Student: The target is the sulfur reduction protein DsrE from Ignatzschineria, possibly just one domain of it: MFKLVIHISDKNLWQNAINNAHNTIKALHGSFDIRVIANGNAVQGYLDPEIRQKITDISHPNLQFIACNNSLVGQNITKEALNPADAKVTNIHIVPVAIIAIVEAQHEGFGYIKP

The starting design is a 94-residue minibinder: SEDEDEDEDEDEEEYERQMRAMSPVFREMYRDFVERNGLPPEAADVSDEEMEAGAEHLLNNYDEDDLIEALAGGNPELQDALMERFFDFIRENS

Where do they meet?

Tutor: The binder's first and third helices lie against the target's stretch from P96 to H107, mostly helical and rich in hydrophobic side chains. Polar target residues, including N39, K79 and E104, border the site. Every structure and binding effect here is a computed estimate, and none is measured.

Student: Each trial alters the incumbent, the best binder so far. Does E to I at position 64 weaken or strengthen binding?

Tutor: It weakens predicted binding greatly. E64, in the binder's third helix, hydrogen-bonds to target N39. Isoleucine's side chain cannot, which may be why the variant finds no reliable placement.

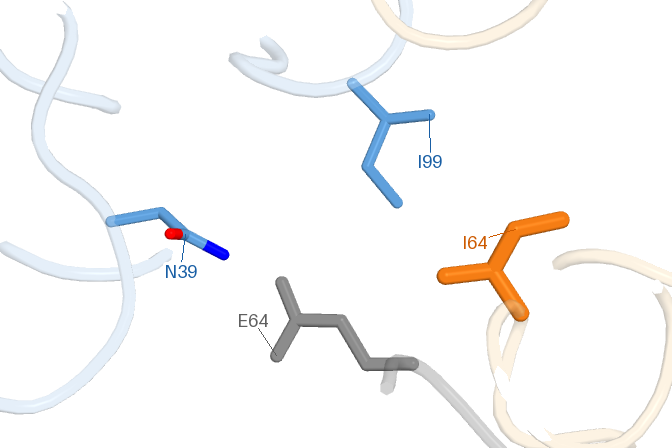
E to I at position 64, overlaid on the earlier pose near target N39 and I99, with the old side chain gray, the new orange and target residues blue. The close-ups each come from a single predicted structure, whose polar contacts are dashed; the text goes by what most predictions agree on, which may be fewer bonds.

Student: With L to I at position 59, does the variant bind less or more avidly than the incumbent?

Tutor: More avidly, in the prediction. In the second helix, leucine only grazes target I100, whereas isoleucine rests against it. Branching nearer the backbone seems to fit this hydrophobic spot better. I59 is carried forward.

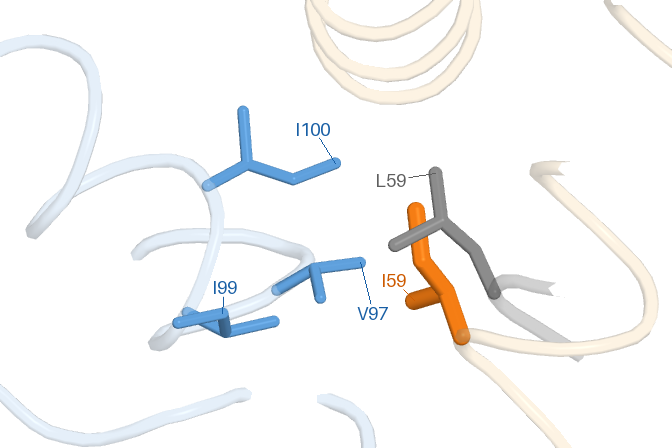
L to I at position 59, with target V97, I99 and I100.

Student: Does D to L at position 11 do anything to binding?

Tutor: Yes, it strengthens modelled binding and joins the incumbent. This first-helix position trades a salt bridge with target K79 for packing against target N69, I94 and P96. Covering that largely nonpolar patch is apparently worth more than the charge pair.

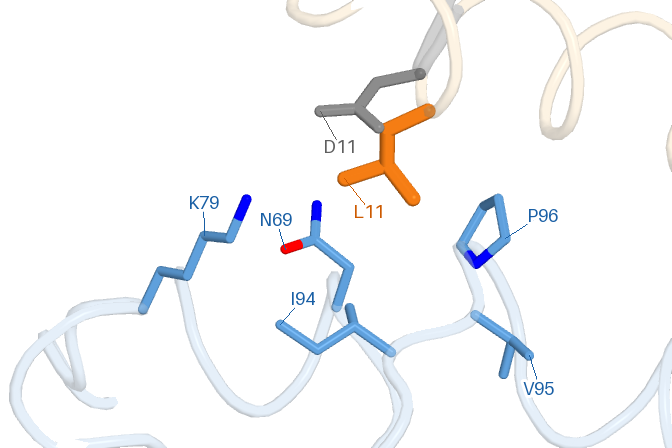
D to L at position 11, with target N69, K79, I94, V95 and P96.

Student: Give me a call on Q to H at position 18: keep, cut or indifferent?

Tutor: Cut; predicted binding worsens sharply. Binder Q18 lies against target P96, V97 and I100 and hydrogen-bonds to the V97 backbone. Histidine leaves the pose uncertain, perhaps because its rigid ring cannot reproduce glutamine's reach and geometry.

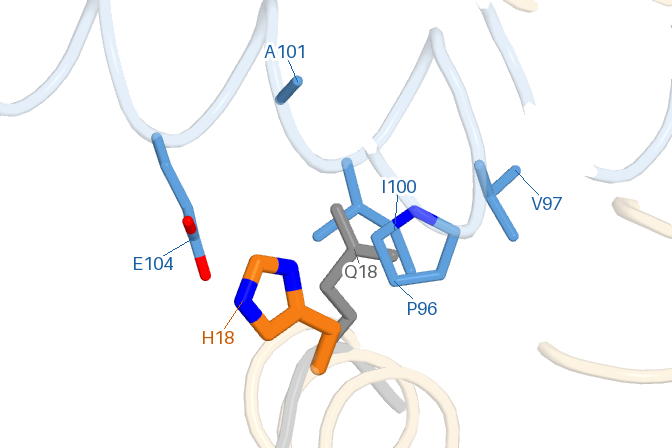
Q to H at position 18, with target P96, V97, I100, A101 and E104.

Student: Is R to S at position 17 a neutral change?

Tutor: No, it is predicted to be very detrimental. Binder R17 forms a salt bridge with target E104. Serine, short and uncharged, makes no lasting contact, so losing that pair is the likely cost.

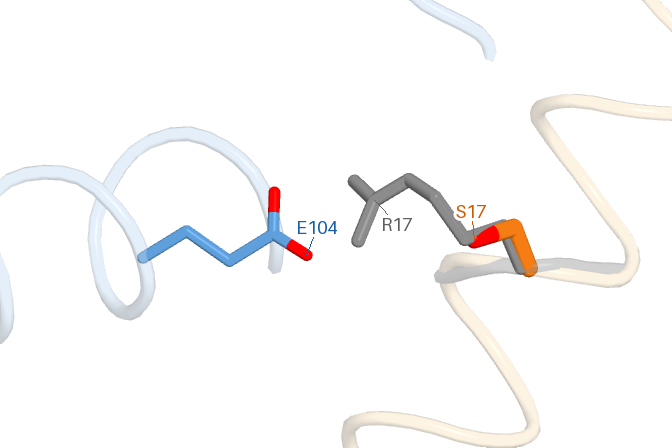
R to S at position 17, with target E104.

Student: For A to F at position 72, which way does binding move?

Tutor: Steeply downward, as computed. Binder A72 makes a backbone hydrogen bond to target Q106. Phenylalanine presses against target I102, V103 and Q106, but the bond disappears. The ring may be too bulky for the third helix to sit closely.

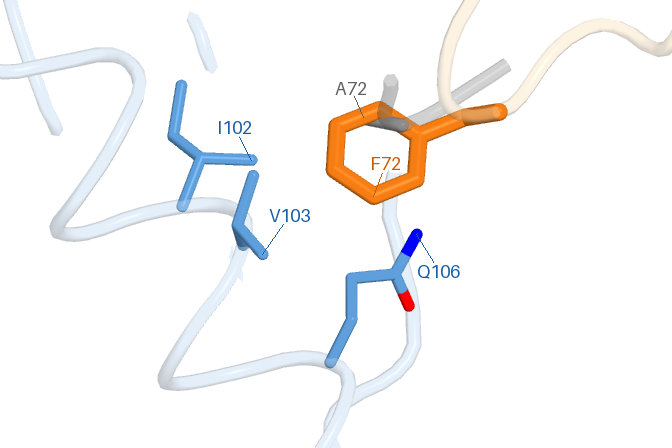
A to F at position 72, with target I102, V103 and Q106.

Student: Does D to S at position 7 weaken or strengthen binding?

Tutor: It strengthens predicted binding, so S7 stays. Aspartate has no consistent partner, and serine only brushes target K79. Elsewhere, binder L71 gains a backbone hydrogen bond to target H107, A72 swaps its bond to target Q106 for packing, and E14 moves away from the like-charged target E104. The benefit may be indirect.

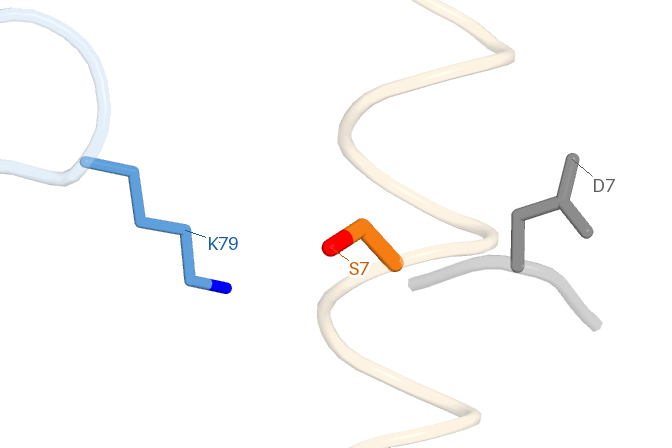
D to S at position 7, with target K79.

Student: Is binding less or more avid with L to I at position 71?

Tutor: Much less avid, by prediction. Both side chains touch target V103, but with isoleucine the backbone bond to target H107 vanishes, as does binder D65's salt bridge with target K114. Branching near the backbone plausibly shifts the third helix here, although it suits position 59.

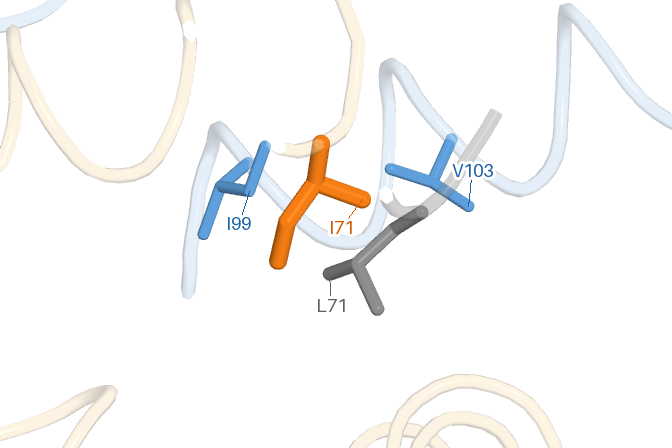
L to I at position 71, with target I99 and V103.

Student: Does E to S at position 4 do anything at all?

Tutor: Not really; expected binding is about level, and the incumbent stands. Binder E4 sits in a loop near the like-charged target E80, while serine has no regular partner. Any repulsion relieved seems unimportant.

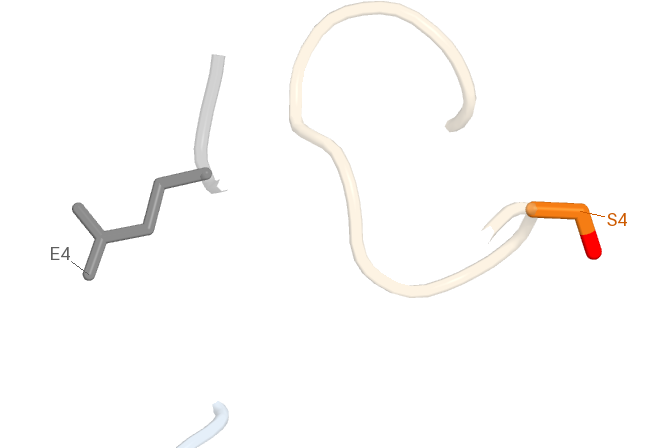
E to S at position 4, with the old binder overlaid on the new pose and no target residue close enough to draw.

Student: Keep or cut Q to H at position 18 together with F to H at position 87?

Tutor: Cut; modelled binding is far worse, and the binder sits differently. H18 loses glutamine's packing and its bond to target V97. Position 87, in the fourth helix, has no stable target contact either way. The earlier trial of H18 alone suggests it could suffice to explain the drop.

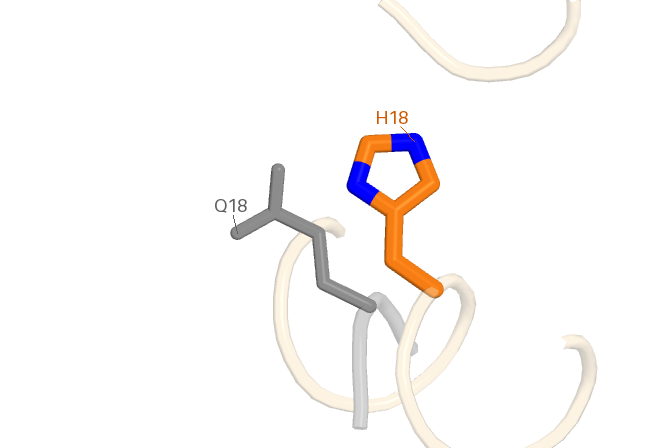
Q to H at position 18, with the old binder overlaid on the new pose and no target residue close enough to draw.

Student: Is E to M at position 14, combined with L to R at position 71, neutral?

Tutor: No, the prediction is strongly detrimental, with no dependable pose. In the incumbent, E14 leans on target P96, and L71 meets target V103 and H107. Arginine may suit the valine poorly, but this trial cannot separate the substitutions.

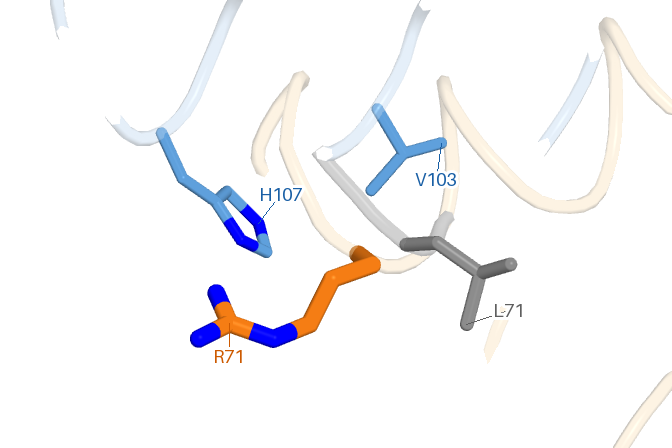
L to R at position 71, overlaid on the earlier pose, with target V103 and H107.

Student: Which direction does D to E at position 80 take binding?

Tutor: Downward; predicted binding deteriorates. Neither side chain engages the target from this fourth-helix position. Binder D65 loses its bridge to target K114, and I68 shifts from target I102 and Y112 to I99, but the contacts do not reveal why.

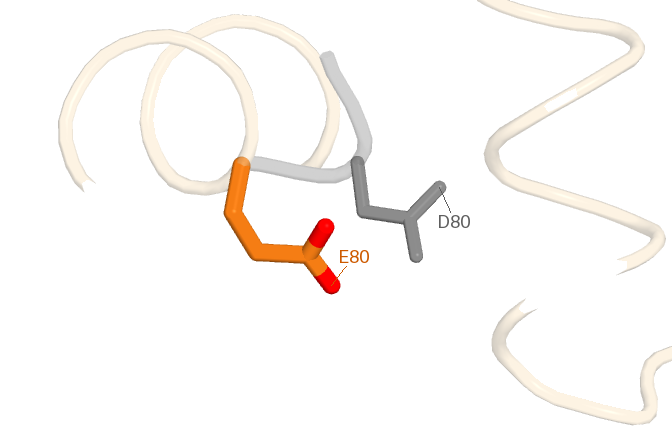
D to E at position 80, with no target residue close enough to draw.

Student: Do E to D at position 8 and P to V at position 24 together weaken or strengthen binding?

Tutor: They strengthen computed binding, and both are retained. Binder E8 only skims target K79, whereas the shorter D8 forms a salt bridge with it. Position 24 holds no target contact before or after, though replacing proline could steady the first helix. Neither substitution can be credited alone.

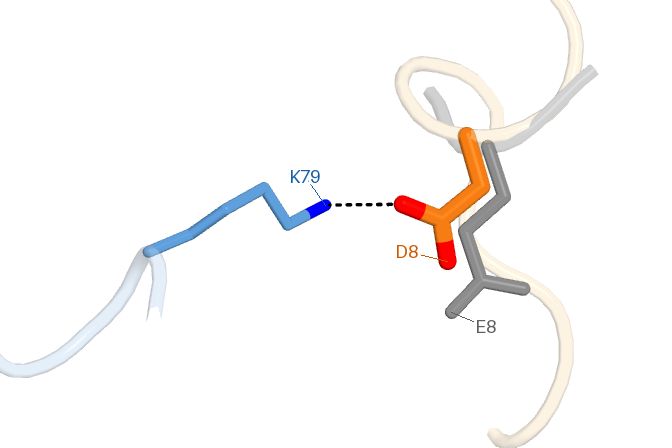
E to D at position 8, with target K79.

Student: Less or more avid with L to D at position 11?

Tutor: Far less avid, the prediction says. Binder L11 now covers target I94, V95 and P96. Aspartate abandons that patch and pairs with target K79, while binder D8 loses that partner. Binder E64 and D65 also lose their bridges to target K114. Hydrophobic packing again looks more valuable here.

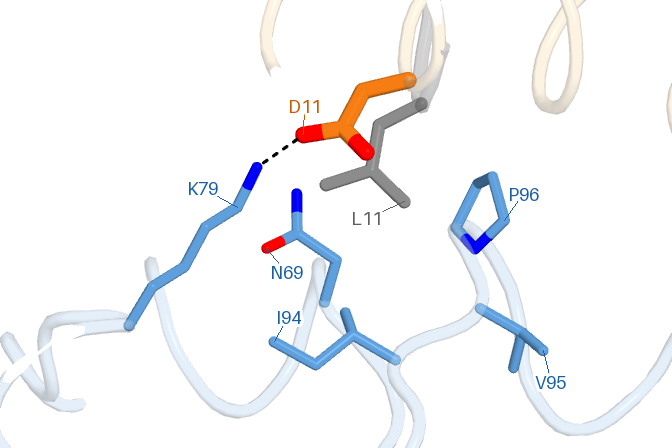
L to D at position 11, with target N69, K79, I94, V95 and P96.

Student: Does L to K at position 11 do anything?

Tutor: Yes, it weakens predicted binding severely, leaving no convincing placement. Lysine would bring a positive charge to the nonpolar patch that leucine covers, near the positive target K79. Both charges tried here fare worse than leucine.

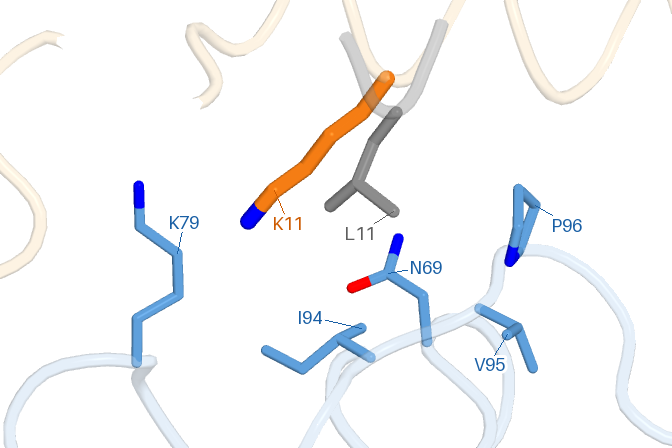
L to K at position 11, overlaid on the earlier pose, with target N69, K79, I94, V95 and P96.

Student: What is your call on I to N at position 59?

Tutor: Cut; expected binding falls a long way. Asparagine gives up isoleucine's contact with target I100 and only grazes target N70, V97 and I99. The bridges to target K114 also disappear. Since leucine trails isoleucine too, this spot seems to need both hydrophobicity and the appropriate shape.

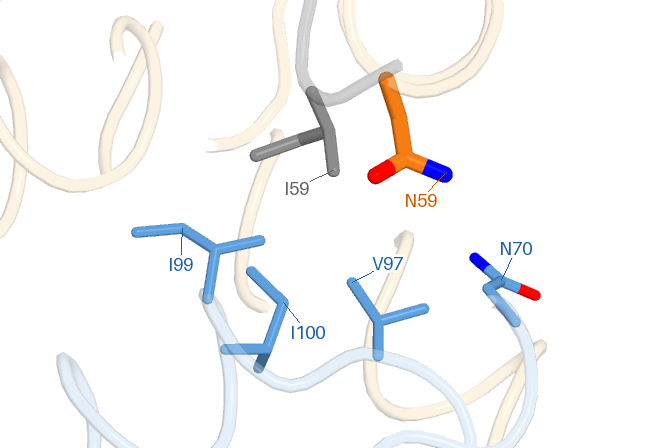
I to N at position 59, with target N70, V97, I99 and I100.

Student: Which design is best overall?

Tutor: The incumbent from trial 13, carrying S7, D8, L11, V24 and I59. Its interface is confidently modelled, and its predicted binding far exceeds the start's: SEDEDESDDELEEEYERQMRAMSVVFREMYRDFVERNGLPPEAADVSDEEMEAGAEHLINNYDEDDLIEALAGGNPELQDALMERFFDFIRENS

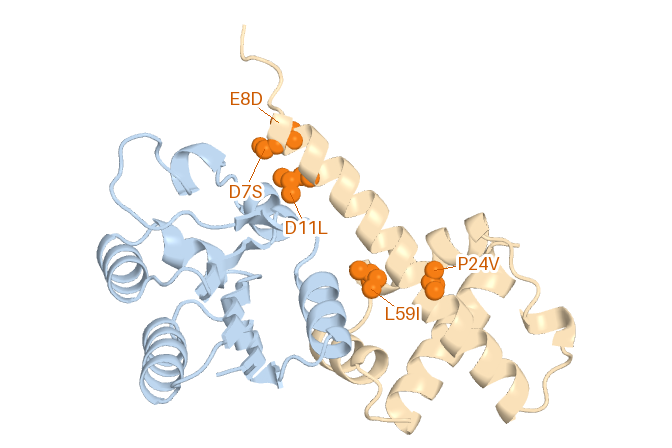
The final complex, with the target pale blue, the binder pale orange and side chains that differ from the start as orange spheres.

Student: So what does this target want from a binder?

Tutor: The predictions favor hydrophobic cover along the target's stretch from I94 to V103: leucine at binder position 11, isoleucine at 59 and leucine at 71. Binder Y15, M22, L67 and I68 add packing, though no trial varies them.

They also favor well-placed polar partners: binder Q18 for the target's V97 backbone, R17 for target E104, and E64 for target N39 and K114. Binder D65 also pairs with target K114, while S7 and D8 meet target K79.

On the binder, they advise against either charge at 11, histidine at 18, asparagine at 59, isoleucine at 71, a bulky ring in place of the small A72, and stripping the charged side chains from 17 or 64.